# Designing a nanobody against the flagellar cap protein FliD

The target is FliD, the flagellar filament capping protein, from Bacillota (possibly just one domain of it): MDNIKTKAGNSNSTNNTFSFGRKLNRIEDQIDRFEDRLTQIEDRYWRQFTAMEKAIQQSNSQMSYLMQQFSM

The starting binder is a nanobody, or VHH: QVQLQESGGGSVQPGGSLTLSCAASGYGFTIFFSGWFRQAPGKENEGVAAILAGSGATTYADSVKGRFTISRDNAKDTVYLRMNSLKPEDTAIYYCASKVFLPSTGGLYTYWGQGTQVTVSS

Folding the sequences together gives this model.
């Protein structure tokens, strides 16, 4: 996300630069939204798998439970 | 796509040691957890060890606790199985598996390696 935005973001007041700046901002916003969505999906999976450790601690068959998660 | 490649198998005498490696390669992926499985001739696939990539928590089959150690190098996307005090009963084809998130699809998938032979010979 941050790697796409440059530090050369000082505005330029010419019409060409202004129009180009708006197009660049829209592309950056789209990229940011996609990256945010992917981050949210990945974070949900991390929470699910962190909760898996707690479930394993409550199980008599810790290895069997964890191995089943490879099939999901 | 992600590919898993095992290495480090071979033949050793009882009491010997081997370290297996499972390297993941591909574009844009995140491994959430990984494990080692083994299949001896005439037997069903058995889970051996697993490691969660986030917390680093590990679990082991009872038959290998204290002898085997699973570990992970996040920078290399590589999972290891250090096997000490090997017994003839450890003879098997060892497979690695990883649960992988692919940003390109937003999906979660299981990938398997092709296996590496470990033989603990008389």
């Amino acid at each position: 996300m941050d790697n796409i935005k440059t530090k050369a973001g000082n505005s330029n007041s010419t019409n060409n630069t202004f129009s180009f700046g708006r197009k660049l901002n829209r592309i950056e916003d789209q990229i940011d939204r996609f990256e945010d969505r992917l981050t949210q999906i990945e974070d949900r999976y991390w929470r699910q798998f962190t909760a898996m450790e707690k479930a394993i601690q409550q199980s008599n068959s810790q290895m069997s439970y964890l191995m089943q998660q490879f099939s999901m | 796509q992600v590919q898993l490649q095992e290495s480090g198998g071979g033949s050793v005498q009882p009491g010997g040691s081997l370290t297996l490696s499972c390297a993941a390669s591909g574009y844009g992926f995140t491994i959430f957890f990984s494990g080692w499985f083994r299949q001896a001739p005439g037997k069903e696939n058995e889970g051996v060890a697993a490691i969660l990539a986030g917390s680093g928590a590990t679990t082991y089959a009872d038959s290998v606790k204290g002898r085997f150690t699973i570990s992970r190098d996040n920078a290399k996307d590589t999972v290891y199985l250090r096997m000490n005090s090997l017994k003839p009963e450890d003879t098997a084809i060892y497979y690695c598996a990883s649960k992988v998130f692919l940003p390109s699809t937003g999906g979660l998938y299981t990938y398997w390696g092709q296996g590496t032979q470990v033989t603990v010979s008389s």

The site is a mostly helical stretch of the target, from E35 to M72. It offers aromatic side chains (Y45, W46, F49, F70), other nonpolar ones (L38, I41, M52, I56, L66, M67) and acidic ones (E35, E42, E53). The nanobody meets it with all three CDR loops and a framework residue, F37. Numbering is sequential along each chain and follows no antibody scheme.

Every structure and binding outcome here is computed, and none is measured. Each variant carries mutations in the nanobody and is compared with the incumbent, the best design up to that point.

## CDR3 and CDR1 along the helical face

What does G106N+T110V do to CDR3? G106 only grazes target L38, I41 and Y45, while T110 rests against target F70 and hydrogen-bonds to its backbone.

The variant is disfavored by the calculation, and its placement on the target is too uncertain to give new contacts. Valine has nearly the shape of threonine but no hydroxyl, so it may forfeit the hydrogen bond. Asparagine could also restrict a loop that relies on glycine's flexibility. Neither mutation can be blamed alone.

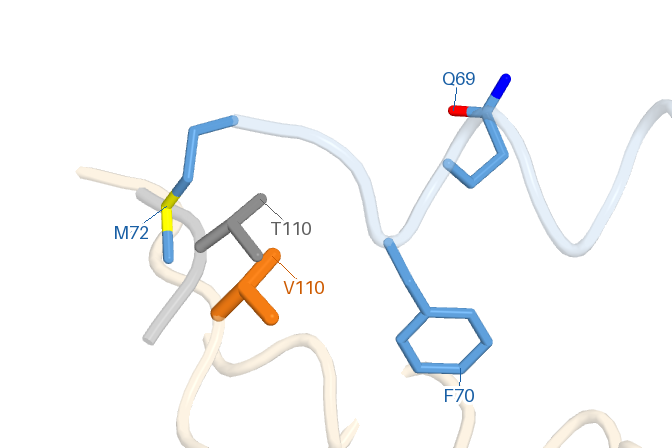
T110V is shown with target Q69, F70 and M72, with the old side chain in gray, the new one in orange and the target's residues in blue. Here and below, any dashes link polar atoms that lie close in one sampled model; the text counts only contacts that most of the models share.

How does T30K fare in CDR1, where the threonine hydrogen-bonds to target E42 and lies against target W46?

Predicted binding is essentially unchanged. Lysine could in principle pair with the glutamate, but the modelled complex is too uncertain to show whether it does. A positive charge near an acidic residue evidently does not guarantee a gain.

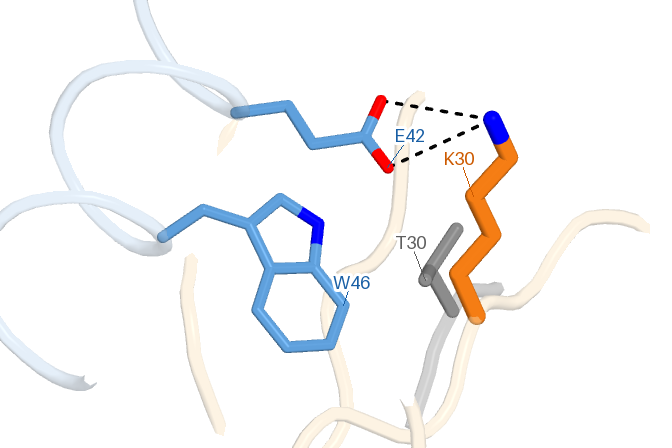
T30K is shown with target E42 and W46.

What happens with F33V, which shrinks a CDR1 side chain that touches target F49, M52, L66, Q69 and F70?

The variant is about level with the incumbent by the score, so F33 stays. No reliable structure emerges, and the old contacts do not explain why losing so well-connected a ring costs so little.

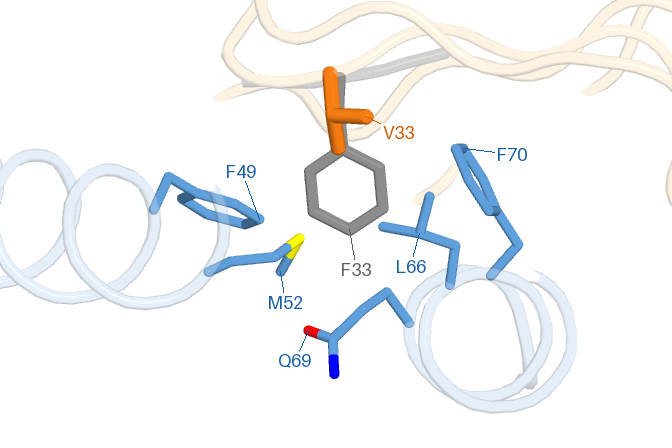
F33V is shown with target F49, M52, L66, Q69 and F70.

## CDR2 and the neighboring loops

What comes of L52F in CDR2, where the leucine sits against target M52 and E53?

Predicted binding is improved, and this variant becomes the incumbent. The phenylalanine keeps both contacts and also reaches target F49 and I56. Elsewhere, binder K99 settles against target F49 and F70, while binder F33 loses touch with target Q69 and binder T110 loses its hydrogen bond. The larger ring probably covers more of this nonpolar patch, although the shifts around it may contribute too.

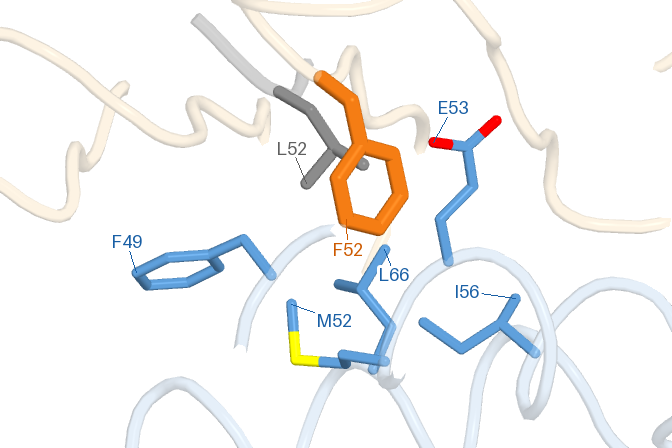
L52F is shown with target F49, M52, E53, I56 and L66.

How does CDR1 respond to T30P+F32H? T30 contacts target E42 and W46, and F32 nestles among target E42, Y45, W46 and F49.

The pair is strongly disfavored by the calculation, with no trustworthy binding arrangement. Histidine is smaller and more polar than phenylalanine and may fit the aromatic cluster poorly. Proline removes a hydroxyl and constrains the backbone. Either or both could account for the loss.

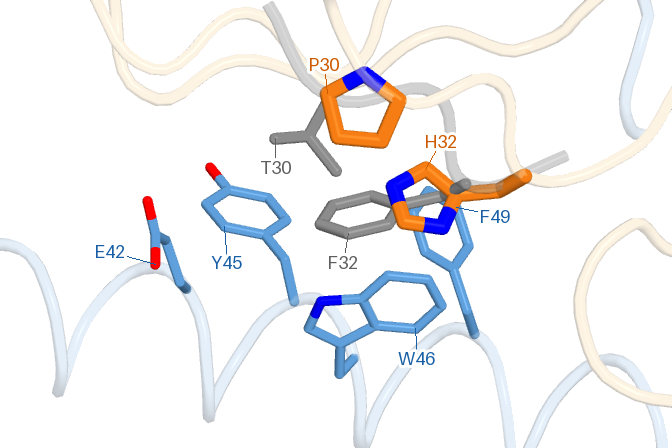
F32H and T30P are shown with target E42, Y45, W46 and F49.

What is the effect of G54V, at a CDR2 glycine that just brushes target W46?

This variant is inferior by the score, and its contacts cannot be read with confidence. Valine branches right next to the backbone, which may be awkward for the shape this loop adopts.

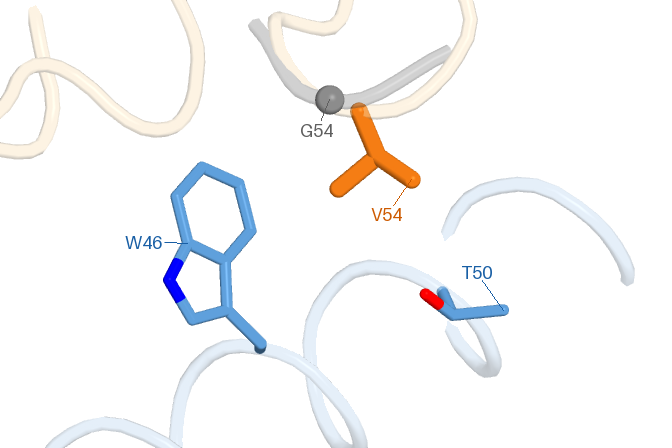
G54V is shown with target W46 and T50.

Where does F52L+F101R lead? F52 in CDR2 covers target F49, M52, E53 and I56, and F101 in CDR3 lies along target I41, E42 and Y45.

Predicted binding is sharply reduced, and the complex is not placed reliably. The variant undoes the earlier gain at position 52 and also exchanges a nonpolar ring for a charged chain. This comparison alone cannot divide the loss between them.

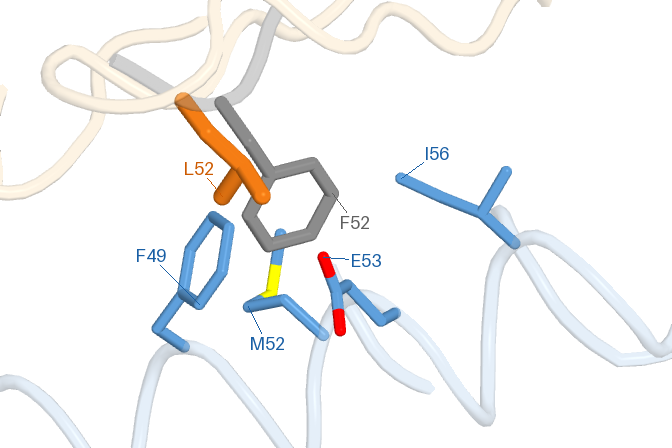
F52L is shown with target F49, M52, E53 and I56.

What about G35R, at a CDR1 glycine that makes only glancing contact with target F70?

The calculation disfavors it heavily and yields no dependable structure. Position 35 lies at the base of the loop, near binder F33 and F37, which both touch target F70. A long, charged side chain there probably crowds this nonpolar contact, so a glycine with few contacts need not mark free space.

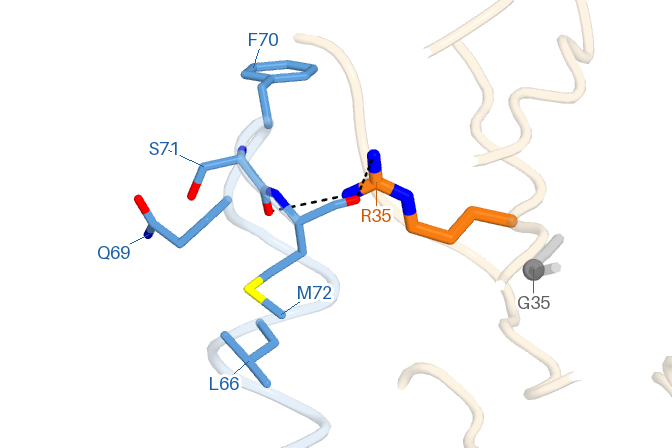
G35R is shown with target L66, Q69, F70, S71 and M72.

What does F101R do by itself, replacing the ring that meets target I41, E42 and Y45 while binder F52 stays?

It is far inferior by the score, again without a clear placement. This mutation is thus enough for a large predicted loss even without F52L. Target E42 might seem a natural partner for arginine, but the position probably depends more on nonpolar contact with target I41 and Y45.

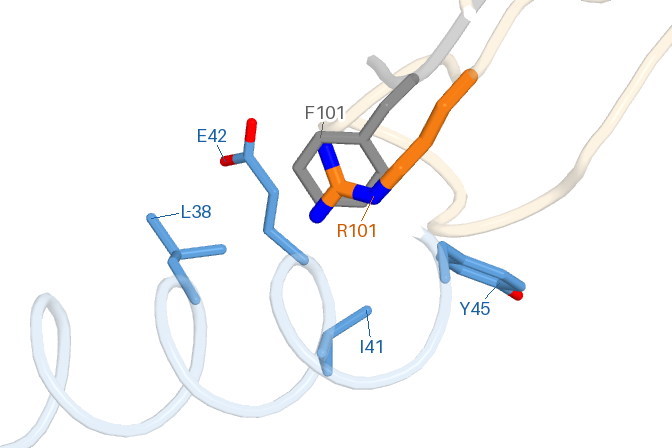
F101R is shown with target L38, I41, E42 and Y45.

## The CDR2 rim and its neighbors in CDR1 and CDR3

How does G54R fare, at the glycine that skims target W46?

The calculation favors it, and it joins F52 in the incumbent. The arginine lies against target W46. Binder T30 adds close contact with target E42, binder F33 regains target Q69, and binder F52 trades target I56 for L66. Unlike valine, arginine is unbranched near the backbone, so it may suit the loop while reaching the tryptophan ring. The gain could also come from the accompanying shifts.

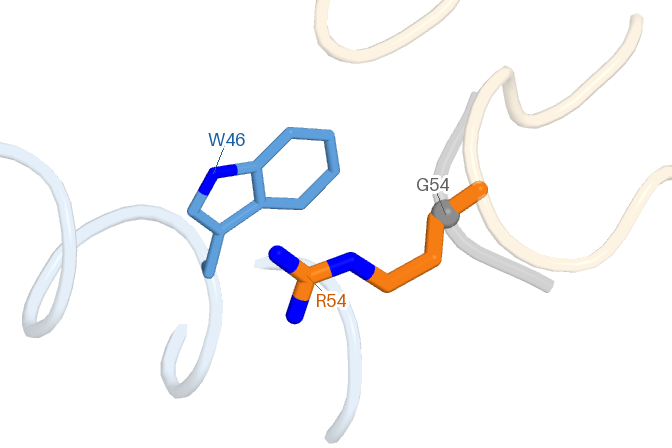
G54R is shown with target W46.

What follows from T59Q, at a CDR2 threonine that hydrogen-bonds to target Q62?

Predicted binding stays about the same, and T59 is kept. The glutamine touches target I56, Q62 and L66 but does not make the hydrogen bond. Broader contact may roughly offset the lost polar interaction.

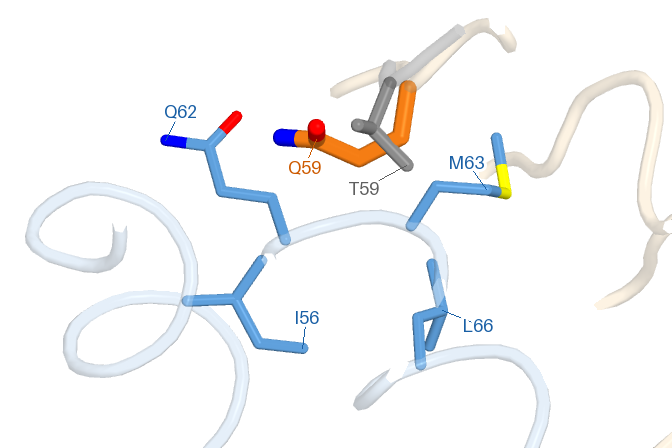
T59Q is shown with target I56, Q62, M63 and L66.

What does F33W+P103I bring? F33 in CDR1 meets target F49, M52, L66, Q69 and F70, while P103 in CDR3 hardly reaches target L38.

The variant falls far below the incumbent by the score, and its structure is uncertain. Tryptophan may be too bulky for a position that tolerates the smaller valine, or isoleucine may suit the CDR3 loop poorly. The two effects cannot be separated here.

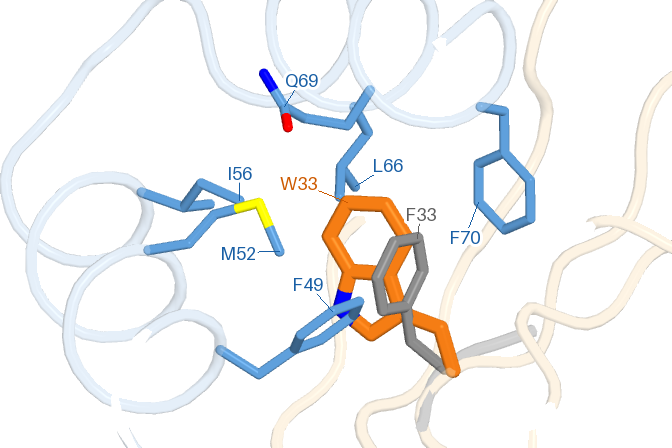
F33W is shown with target F49, M52, I56, L66, Q69 and F70.

How does A57R+P103R turn out? A57 in CDR2 touches target E53, and P103 has only its faint contact with target L38.

Predicted binding improves, and both arginines are carried forward. R57 forms a salt bridge with target E53 and a hydrogen bond with target Q57. R103 forms salt bridges with target E35 and E42 and leans on target L38. Binder T59 draws closer to target Q62 and L66, and binder F101 reaches target L38, while binder F33 and A50 lose target L66.

Charge complementarity is the likely reason, since both arginines reach acidic residues without replacing an aromatic contact. Neither is tested alone, so the credit belongs to the pair.

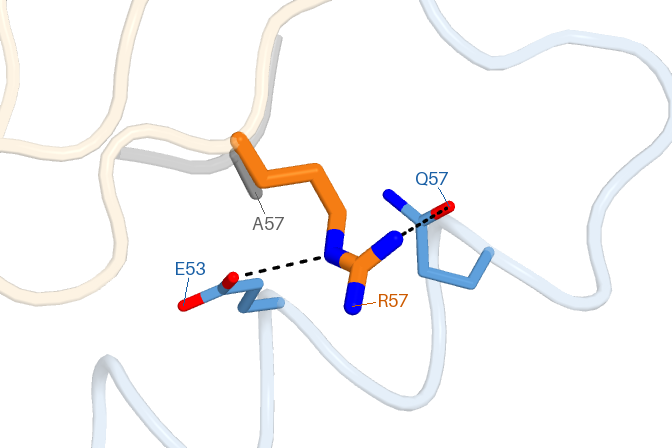
A57R is shown with target E53 and Q57.

## Around target Y45, W46 and F49

What is the result of F32L, where the CDR1 ring now touches target Y45, W46 and F49?

Predicted binding is greatly reduced, even though leucine touches the same residues. Binder F33 trades target Q69 for L66, binder K99 gains target F70, and binder F52 loses target L66. The contacts alone do not explain so large a drop. A flat phenyl ring probably fits these aromatic neighbors better than a branched chain, which would also be consistent with the loss in the variant containing F32H.

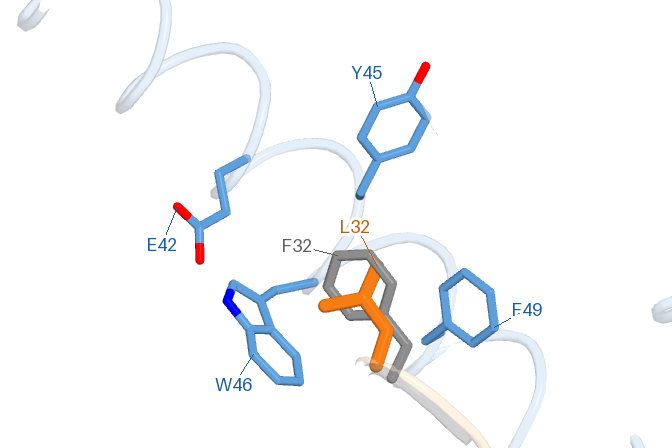
F32L is shown with target E42, Y45, W46 and F49.

What happens when R54G removes the side chain resting on target W46?

Predicted binding is about unchanged, and the incumbent keeps R54. The glycine only grazes the tryptophan, and binder A50 regains target L66. The arginine's earlier benefit seems to depend on context, perhaps mattering less once binder R57 and R103 help hold the complex.

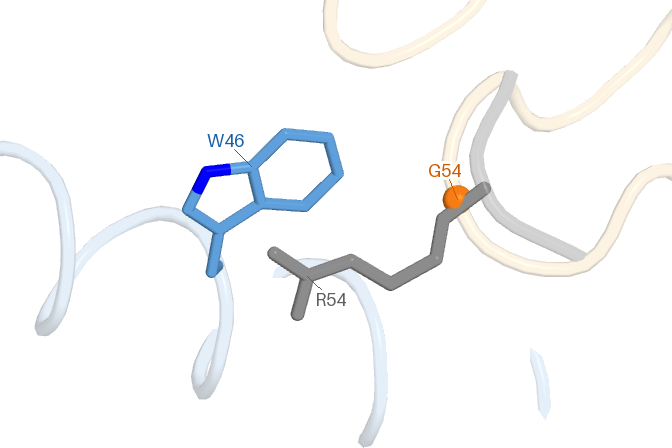
R54G is shown with target W46.

How does L108Y fare in CDR3, where the leucine lies against target Y45 and F49?

The variant is markedly inferior by the score and is not kept. Tyrosine touches the same two residues, and the only loss elsewhere is the close fit of binder T30 against target E42. That hardly explains the size of the change. The larger, rigid ring or its hydroxyl may fit poorly where leucine sits comfortably.

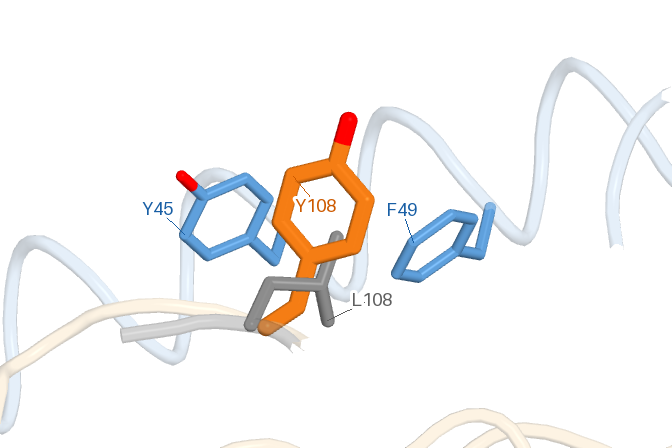
L108Y is shown with target Y45 and F49.

## The resulting design and its interface

The best design overall carries L52F+G54R+A57R+P103R: QVQLQESGGGSVQPGGSLTLSCAASGYGFTIFFSGWFRQAPGKENEGVAAIFARSGRTTYADSVKGRFTISRDNAKDTVYLRMNSLKPEDTAIYYCASKVFLRSTGGLYTYWGQGTQVTVSS

It is far superior to the starting nanobody by the score, and its interface is predicted with moderate confidence.

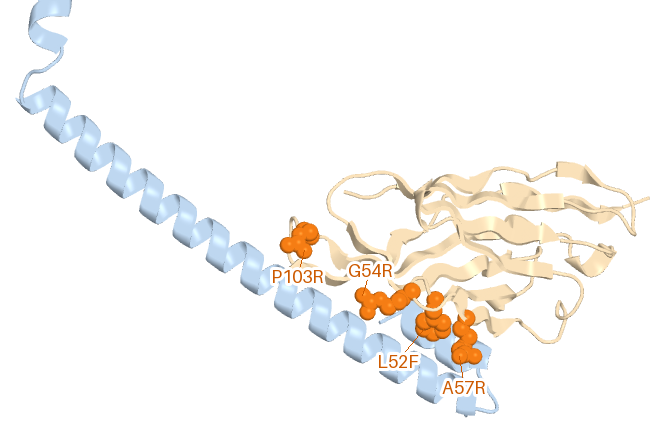
The whole final complex is shown with the target in pale blue, the binder in pale orange and the side chains that differ from the start as orange spheres.

The predictions favor a closely fitted nonpolar center against target Y45, W46 and F49, with phenylalanine at binder positions 32 and 101 and leucine at 108. They also prefer phenylalanine to leucine at binder position 52, beside target M52 and E53. Binder F33, F37, A97 and T110 surround target F70, and binder K99 and T110 hydrogen-bond to the backbone of the target's tail, though the individual value of these contacts is not established.

At the edges, the predictions favor arginines at binder positions 57 and 103 together, reaching target E53, E35 and E42. Binder position 54 accepts arginine or glycine in the final setting, and K30, V33 and Q59 are each roughly neutral in the designs where they are tried.

The calculations argue against arginine at binder positions 35 and 101, valine at 54, leucine at 32 and tyrosine at 108. On this target they favor keeping the shapes of the central side chains and adding positive charge at the rim, where it can reach a glutamate without displacing a nonpolar contact.